Mutating a minibinder against epidermal growth factor receptor substrate 15-like 1

Our target is epidermal growth factor receptor substrate 15-like 1 from Paramuricea clavata, possibly a single domain of it.

Target sequence: MAVSNTTTSLSQLSSGHSALYDNYWRQADVTGSGQLGAEDAARFLKRSSLSDSVLHEIWKLANPLGKSHLDKQGFYVALRLIANAQNGKEVSLLHIASPGPAPNLGEMKISSAVPPLAGDSMGWLIQVSPIYS

Starting binder: NNLKKLMKKQIKKLIIFTKSEIKFILYLLRDAKSKGDIKQAKKNKKIYKELKKILKILEKLYNN

Co-folded model of the target and the binder:
């Protein structure tokens, strides 16, 4: 696998959608351990509405070291493969560093109970609805 | 001798990988059952059974 021999950067994988990818990672890695187990990955990636067979293929491609978990880079590979699948593109490691579409795993939410103050002064960009939908 | 040691190392990697696939598909199987999606549950169970057979073969190879 080319990915196992050459690490594609997080910025290349996210392809201009880095805030979205990081948000999904933070939602998936609820414990903050930096590792996402097979069950947690399956649960989170199901939000894509892709078929179970496609998700199983994505898990295999994103986990080239054969571990029982994904790190952040492996999760970004999974998200890129999801984005390609959702847009009718080949689920393959051959083009994961090229420009590509954003994945859709539902609304971008950090927490429904996040306090509204401290450090959230985004101004006009706060239109994202993290908890209202 | 060194070839056999390398082969065992690669077989071990495949065992770990297959076990991770089994965990992934098992979640999908349970999810399909909980939603009453009998058709999807049958497909996932078939994959699960195939992976279990592969794991048995890999474990036999590793122990030889």
């Amino acid at each position: 696998m080319a990915v196992s021999n050459t690490t594609t950067s997080l910025s290349q994988l996210s392809s201009g959608h880095s805030a979205l990818y990081d948000n999904y990672w933070r939602q998936a890695d609820v414990t903050g351990s930096g590792q996402l187990g097979a069950e947690d990955a399956a649960r989170f990636l199901k939000r894509s509405s892709l078929s179970d067979s496609v998700l199983h293929e994505i898990w295999k491609l994103a986990n080239p070291l054969g571990k029982s978990h994904l790190d952040k880079q492996g999760f970004y590979v999974a998200l890129r493969l999801i984005a390609n699948a959702q847009n009718g593109k080949e689920v393959s490691l051959l083009h994961i560093a090229s420009p590509g579409p954003a994945p859709n795993l539902g609304e971008m939410k950090i927490s429904s109970a996040v306090p509204p103050l401290a450090g959230d002064s985004m101004g006009w960009l706060i239109q994202v609805s993290p908890i209202y939908s | 001798n060194n070839l056999k040691k390398l082969m065992k190392k690669q077989i071990k990697k495949l065992i770990i990988f297959t076990k991770s696939e089994i965990k992934f598909i098992l979640y999908l199987l349970r999810d399909a059952k909980s939603k009453g999606d009998i058709k999807q549950a049958k497909k996932n169970k078939k994959i699960y059974k195939e992976l279990k057979k592969i794991l048995k073969i890999l474990e036999k190879l590793y122990n030889n």

Every structure and binding outcome here is computed, and none has been measured.

We begin with S20V and L28H in the binder's first helix. This mutant is likely to bind far less avidly than the starting design. Ser20 lay against the target's Ser68, and Leu28 against its Lys46 and Asp52. Valine adds a branch and histidine a polar ring, but the mutant cannot be placed reliably on the target, so we cannot see which causes trouble. We keep neither.

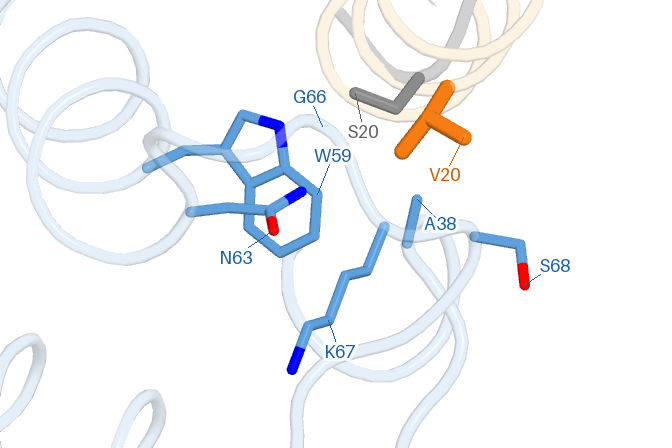
S20V near the target's Trp59, Lys67 and Ser68, with the old side chain gray, the new one orange and target residues blue. The close-ups each come from a single predicted structure, whose polar contacts are dashed; the discussion ignores those that don't recur across predictions.

Next is E21T, also in the first helix, and it is predicted to bind more tightly than the starting design. Glu21 hydrogen-bonded to the target's His56 and leaned on Lys60. The shorter threonine turns to the target's Trp59, both touching it and hydrogen-bonding to it. A compact side chain with a hydroxyl seems to suit that tryptophan, and we carry Thr21 forward.

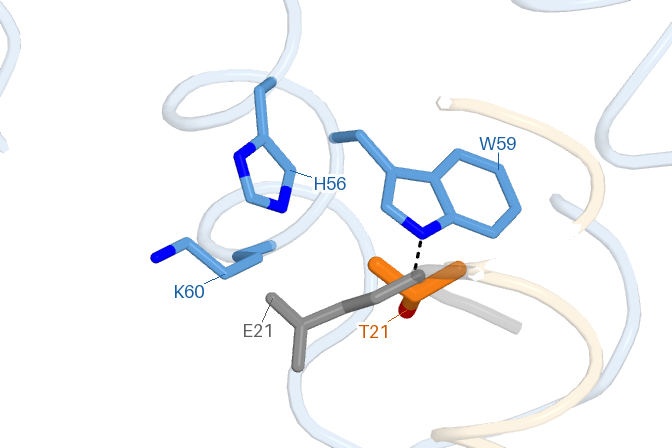
E21T with the target's His56, Trp59 and Lys60.

For S20A with Q40E, the computed verdict is improved binding. Ala20 gives up serine's hydrogen bond to the backbone of the target's Lys67, but stays against Ser68 and now meets Trp59. In the second helix, Glu40 touches the target's Asp52 as glutamine did and adds a hydrogen bond to its backbone, despite their like charges. Elsewhere, the binder's Ile25 reaches the target's His56, while its Phe17 loses a backbone hydrogen bond to Gly66. We cannot divide the credit, and both mutations go forward.

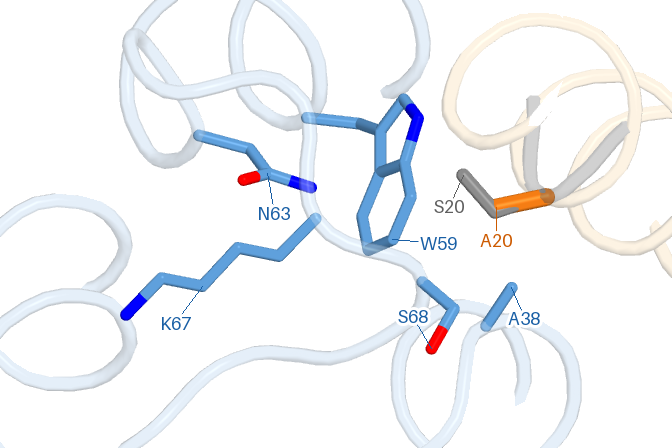
S20A with the target's Trp59, Lys67 and Ser68.

With E59Q, the binder likely ranks alongside the best design so far. This removes a charge from the second helix, where neither glutamate nor glutamine holds a lasting contact with the target. Glu59 stays.

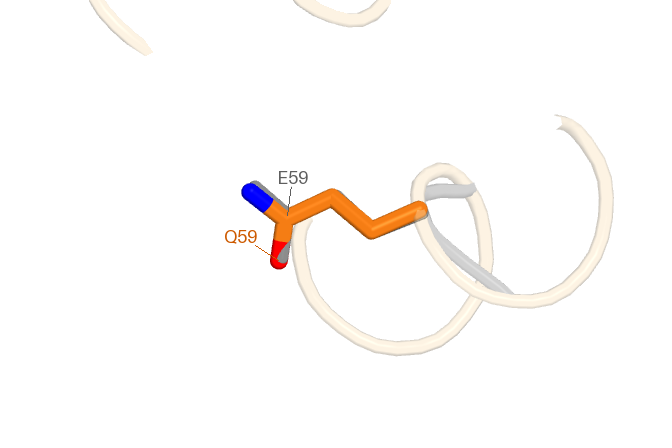
E59Q, with no target residue near enough to draw.

Now take I16L, A20V and N44W together. The mutant is expected to underperform the best design so far by a wide margin. Ile16 rested on the target's Ser68, whereas leucine only grazes Gly66. Val20 keeps alanine's neighbors. In the second helix, Trp44 spreads over the target's Asp52, Ser53 and His56 but loses asparagine's hydrogen bond to Asp52. The binder's Phe17, Thr21 and Leu28 also slip off Asn63, Trp59 and Ala42, respectively. Added bulk may be unseating the binder, and we drop all three.

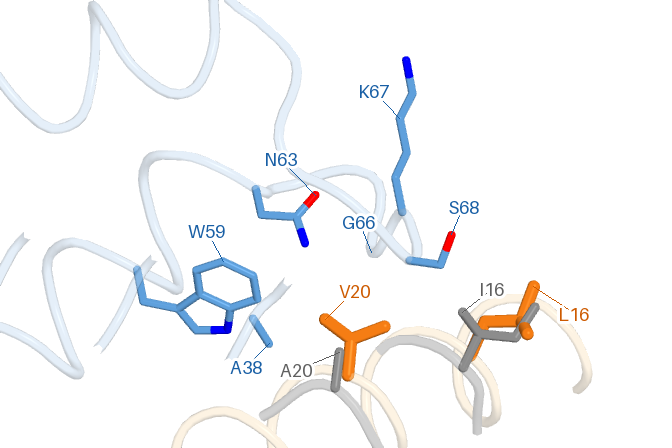
A20V and I16L with the target's Trp59, Gly66 and Ser68.

The mutant with F17Q and N44Y is likely to bind much less avidly than the best design so far. The binder's Phe17 covered the target's Trp59, Lys60, Asn63 and Gly66, and glutamine lacks that broad nonpolar face. Tyrosine puts a large ring where Asn44 bonded to the target's Asp52. No dependable complex emerges, either mutation could be responsible, and neither is kept.

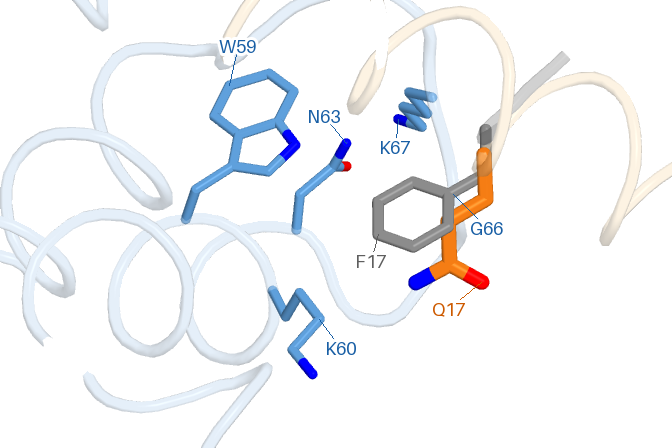
F17Q with the target's Trp59, Lys60, Asn63 and Gly66.

Pairing F24H with N44F gives a binder predicted to hold on far less tightly than the best design so far. The binder's Phe24 sat in a largely nonpolar pocket formed by the target's Ala38, Ala41, Ala42, Leu55, His56 and Trp59. Histidine is probably too polar for it, and Phe44 cannot hydrogen-bond through its side chain. The binding mode is uncertain, so both explanations are inferences. We discard the pair, noting that each aromatic residue at position 44 has come with a large loss, though never as the only mutation.

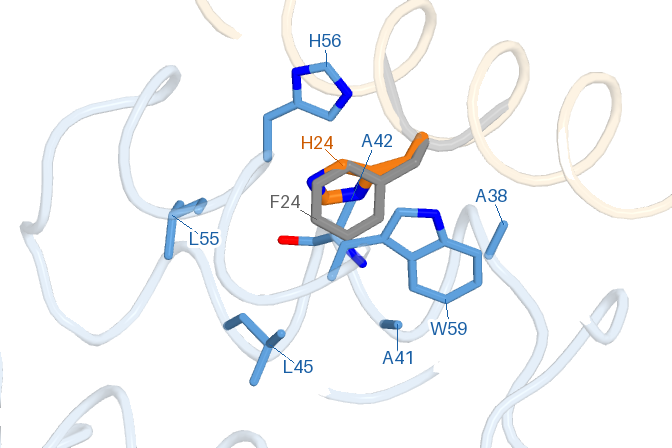
F24H laid onto the earlier design's pose, among the target's Ala38, Ala42, Leu55 and Trp59.

For I25M, the modelled verdict is steady binding. Methionine lies against the target's His56 just as isoleucine did, so either nonpolar shape appears to serve. The salt bridge from the binder's Asp31 to the target's Lys46 disappears without evident cost. We stay with Ile25.

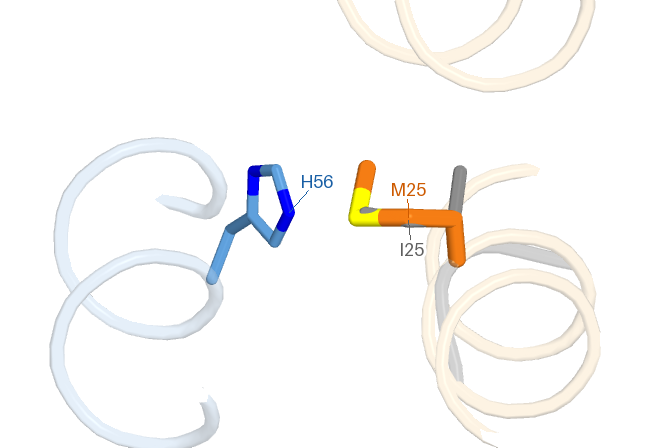
I25M beside the target's His56, with the old binder laid onto the new pose.

With F24L and I47A, the binder likely ranks level with the best design so far. Leu24 keeps the target's Ala42, His56 and Trp59, but no longer reaches Ala38, Ala41 or Leu55. In the second helix, Ile47 only brushed the target's His56, and alanine loses that touch. The pocket therefore seems to accept a nonpolar side chain without a ring. We adopt neither mutation.

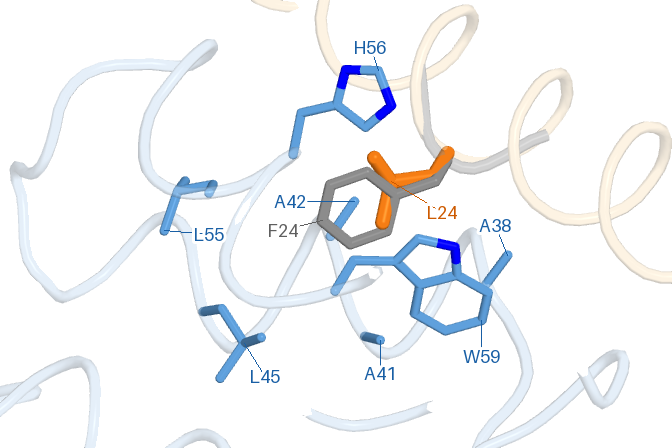
F24L among the target's Ala38, Ala42, Leu55, His56 and Trp59.

N64Q is expected to perform like the best design so far. It lengthens an amide side chain at the binder's very tip, which has no persistent contact with the target before or after. Asn64 remains.

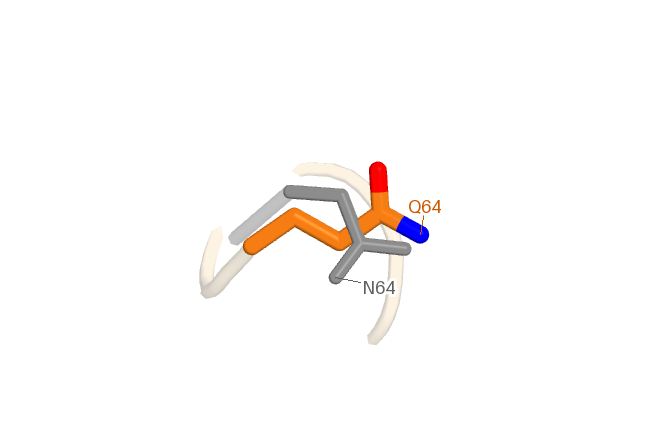
N64Q, with no target residue within drawing range.

The mutant carrying I16M, F24K and E40N is likely to bind far more weakly than the best design so far. These replace the isoleucine that touched the target's Ser68, the phenylalanine in its pocket, and the glutamate bonded to its Asp52 backbone. There is no trustworthy structure to inspect. Burying a charged lysine is a plausible culprit, which would fit the results with histidine and leucine at position 24, but it is not isolated. All three are dropped.

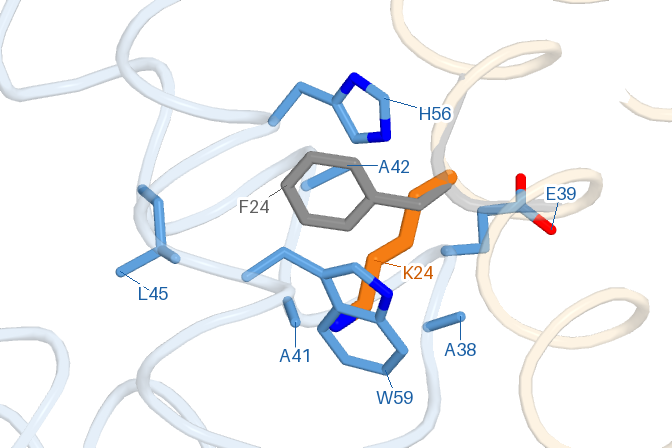
F24K laid onto the earlier design's pose, among the target's Ala38, Ala42, His56 and Trp59.

D31Q, in the first helix, is predicted to bind about as tightly as the best design so far. Asp31 formed a salt bridge with the target's Lys46, and glutamine makes no stable contact at all. The bridge apparently adds little, perhaps because water competes for both charges. We retain Asp31.

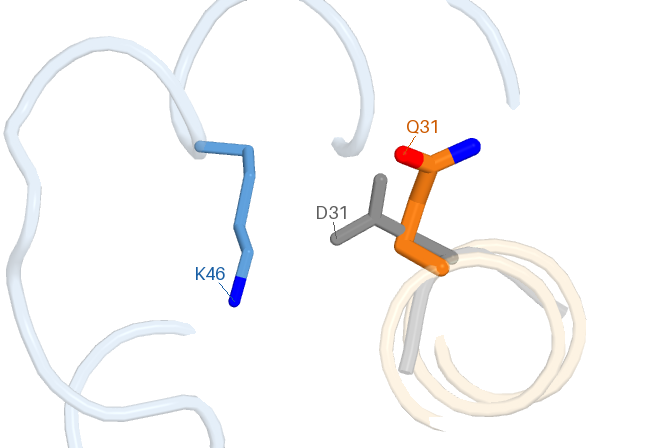
D31Q beside the target's Lys46.

For K23A, N44T and E59Q together, the computed verdict is improved binding. Position 23 only skims the target's Ala38, as lysine or alanine, and position 59 stays off the target. Thr44 preserves asparagine's contact and hydrogen bond with the target's Asp52. Around them, the binder's Leu28 and Asp31 settle against Lys46, and its Glu40 against Ser51, while its Ile16, Ala20 and Phe24 leave Ser68, Trp59 and His56, respectively. E59Q alone made no difference, which points toward the other two, but the contacts do not clearly explain the gain. All three go forward.

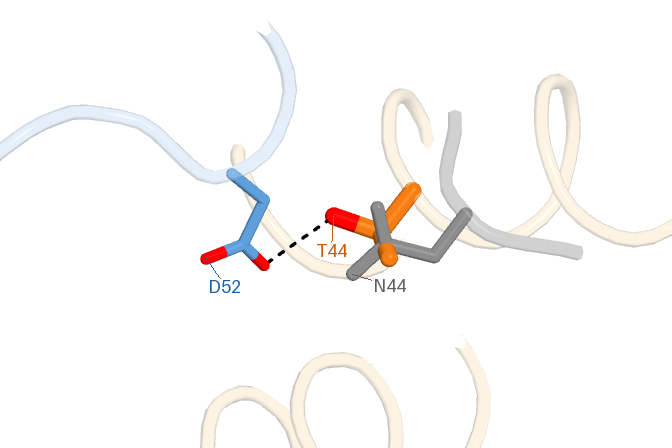
N44T beside the target's Asp52.

With D31E and N63A, the binder likely ranks beside the best design so far. Glu31 loses aspartate's contact with the target's Lys46, and the binder's Glu40 comes off Ser51. Binder position 63, late in the second helix, has no regular partner either way. Again position 31 looks dispensable, and we keep neither mutation.

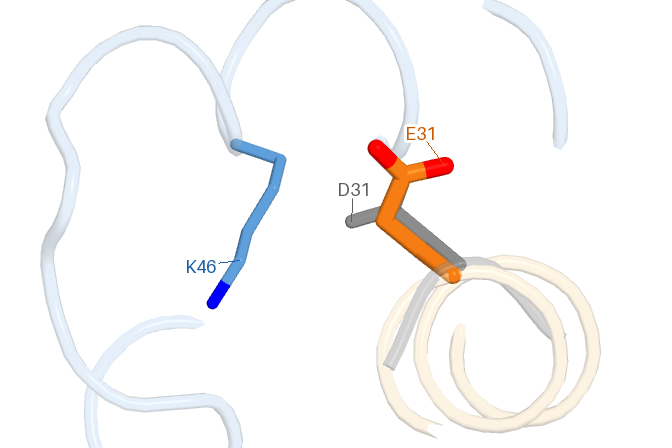
D31E beside the target's Lys46.

I25V with L28E is expected to underperform the best design so far. Val25 still touches the target's His56. Leu28, however, was nestled among the target's Ala42, Lys46, Asp52 and Leu55, and glutamate keeps only Asp52, bringing two negative charges together. Lost nonpolar contact and repulsion are the likeliest explanation, though valine may contribute. Smaller gains, including a restored salt bridge from the binder's Asp31 to Lys46, do not compensate, and we drop both.

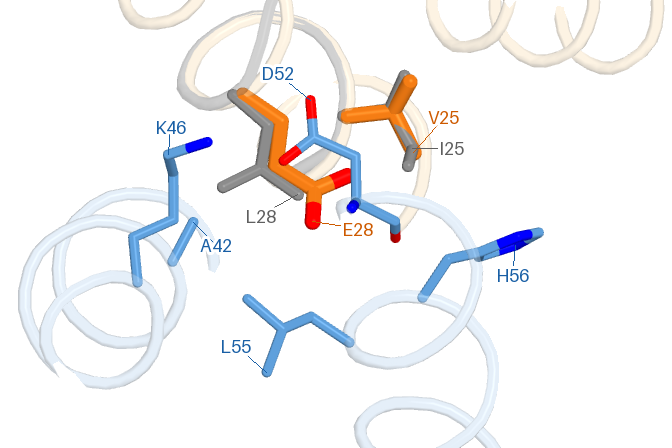
L28E and I25V with the target's Ala42, Lys46, Asp52, Leu55 and His56.

The E40R mutant is likely to bind about as well as the best design so far. Arginine turns the like-charge pairing with the target's Asp52 into a salt bridge. But it loses glutamate's backbone hydrogen bond and Ser51 contact, and it comes up against the target's positive Lys46, which the binder's Asp31 no longer touches. With opposite target charges close by, gains and losses may cancel. Glu40 stays.

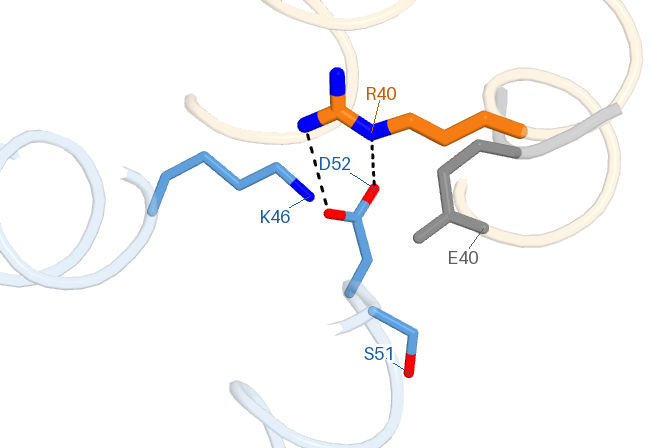
E40R with the target's Lys46, Ser51 and Asp52.

Combining T21S, I25M and D31E gives a binder predicted to match the best design so far. Ser21 keeps the hydrogen bond to the target's Trp59 but loses threonine's snug fit against it, suggesting that the hydroxyl is the useful part. Met25 stays on the target's His56, and Glu31 lets go of Lys46. New contacts may offset the losses: the binder's Ala20 meets Trp59, its Leu51 meets His56, and its Glu40 forms a salt bridge with Lys46. We adopt none of the three.

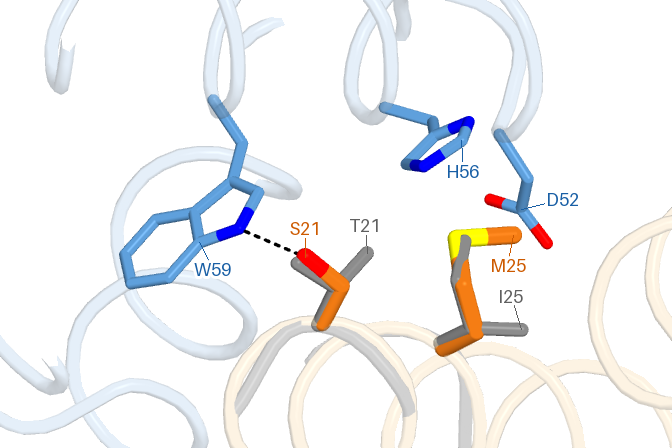
T21S and I25M with the target's Asp52, His56 and Trp59.

The best design overall thus carries S20A, E21T, K23A, Q40E, N44T and E59Q. It is predicted to bind far better than the starting design, with a confidently modelled interface.

Final binder: NNLKKLMKKQIKKLIIFTKATIAFILYLLRDAKSKGDIKEAKKTKKIYKELKKILKILQKLYNN

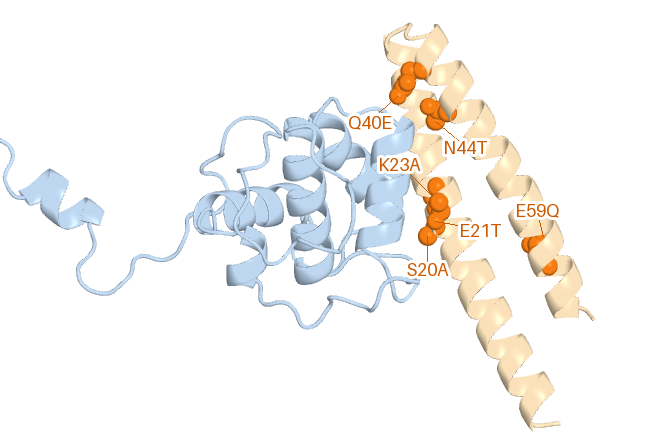
The final complex, with the target pale blue, the binder pale orange and side chains that differ from the start as orange spheres.

So what does this target want? The predictions favor a nonpolar face on the binder's first helix. Phe24 fills the pocket lined by the target's Ala38, Ala41, Ala42, Leu45, Leu55 and Trp59, and leucine appears able to stand in. Phe17 covers the target's Trp59, Lys60, Asn63 and Gly66, and Leu28 sits between Ala42, Lys46, Asp52 and Leu55. Isoleucine or methionine at position 25 meets the target's His56. Tyr27 lies along the target's Glu39, Ala42 and Arg43, although it was never varied.

Beside these, the predictions favor small side chains: alanine at binder position 20, threonine or serine at 21 to hydrogen-bond with the target's Trp59, and threonine or asparagine at 44 to do so with its Asp52. Binder position 40 accepts glutamate or arginine, and the salt bridge from position 31 seems optional.

They argue against polar or charged residues at binder positions 17, 24 and 28, valine at 20, and aromatic rings at 44. Each of those warnings comes from mutants with several mutations, so they are patterns in the predictions, with no single cause established.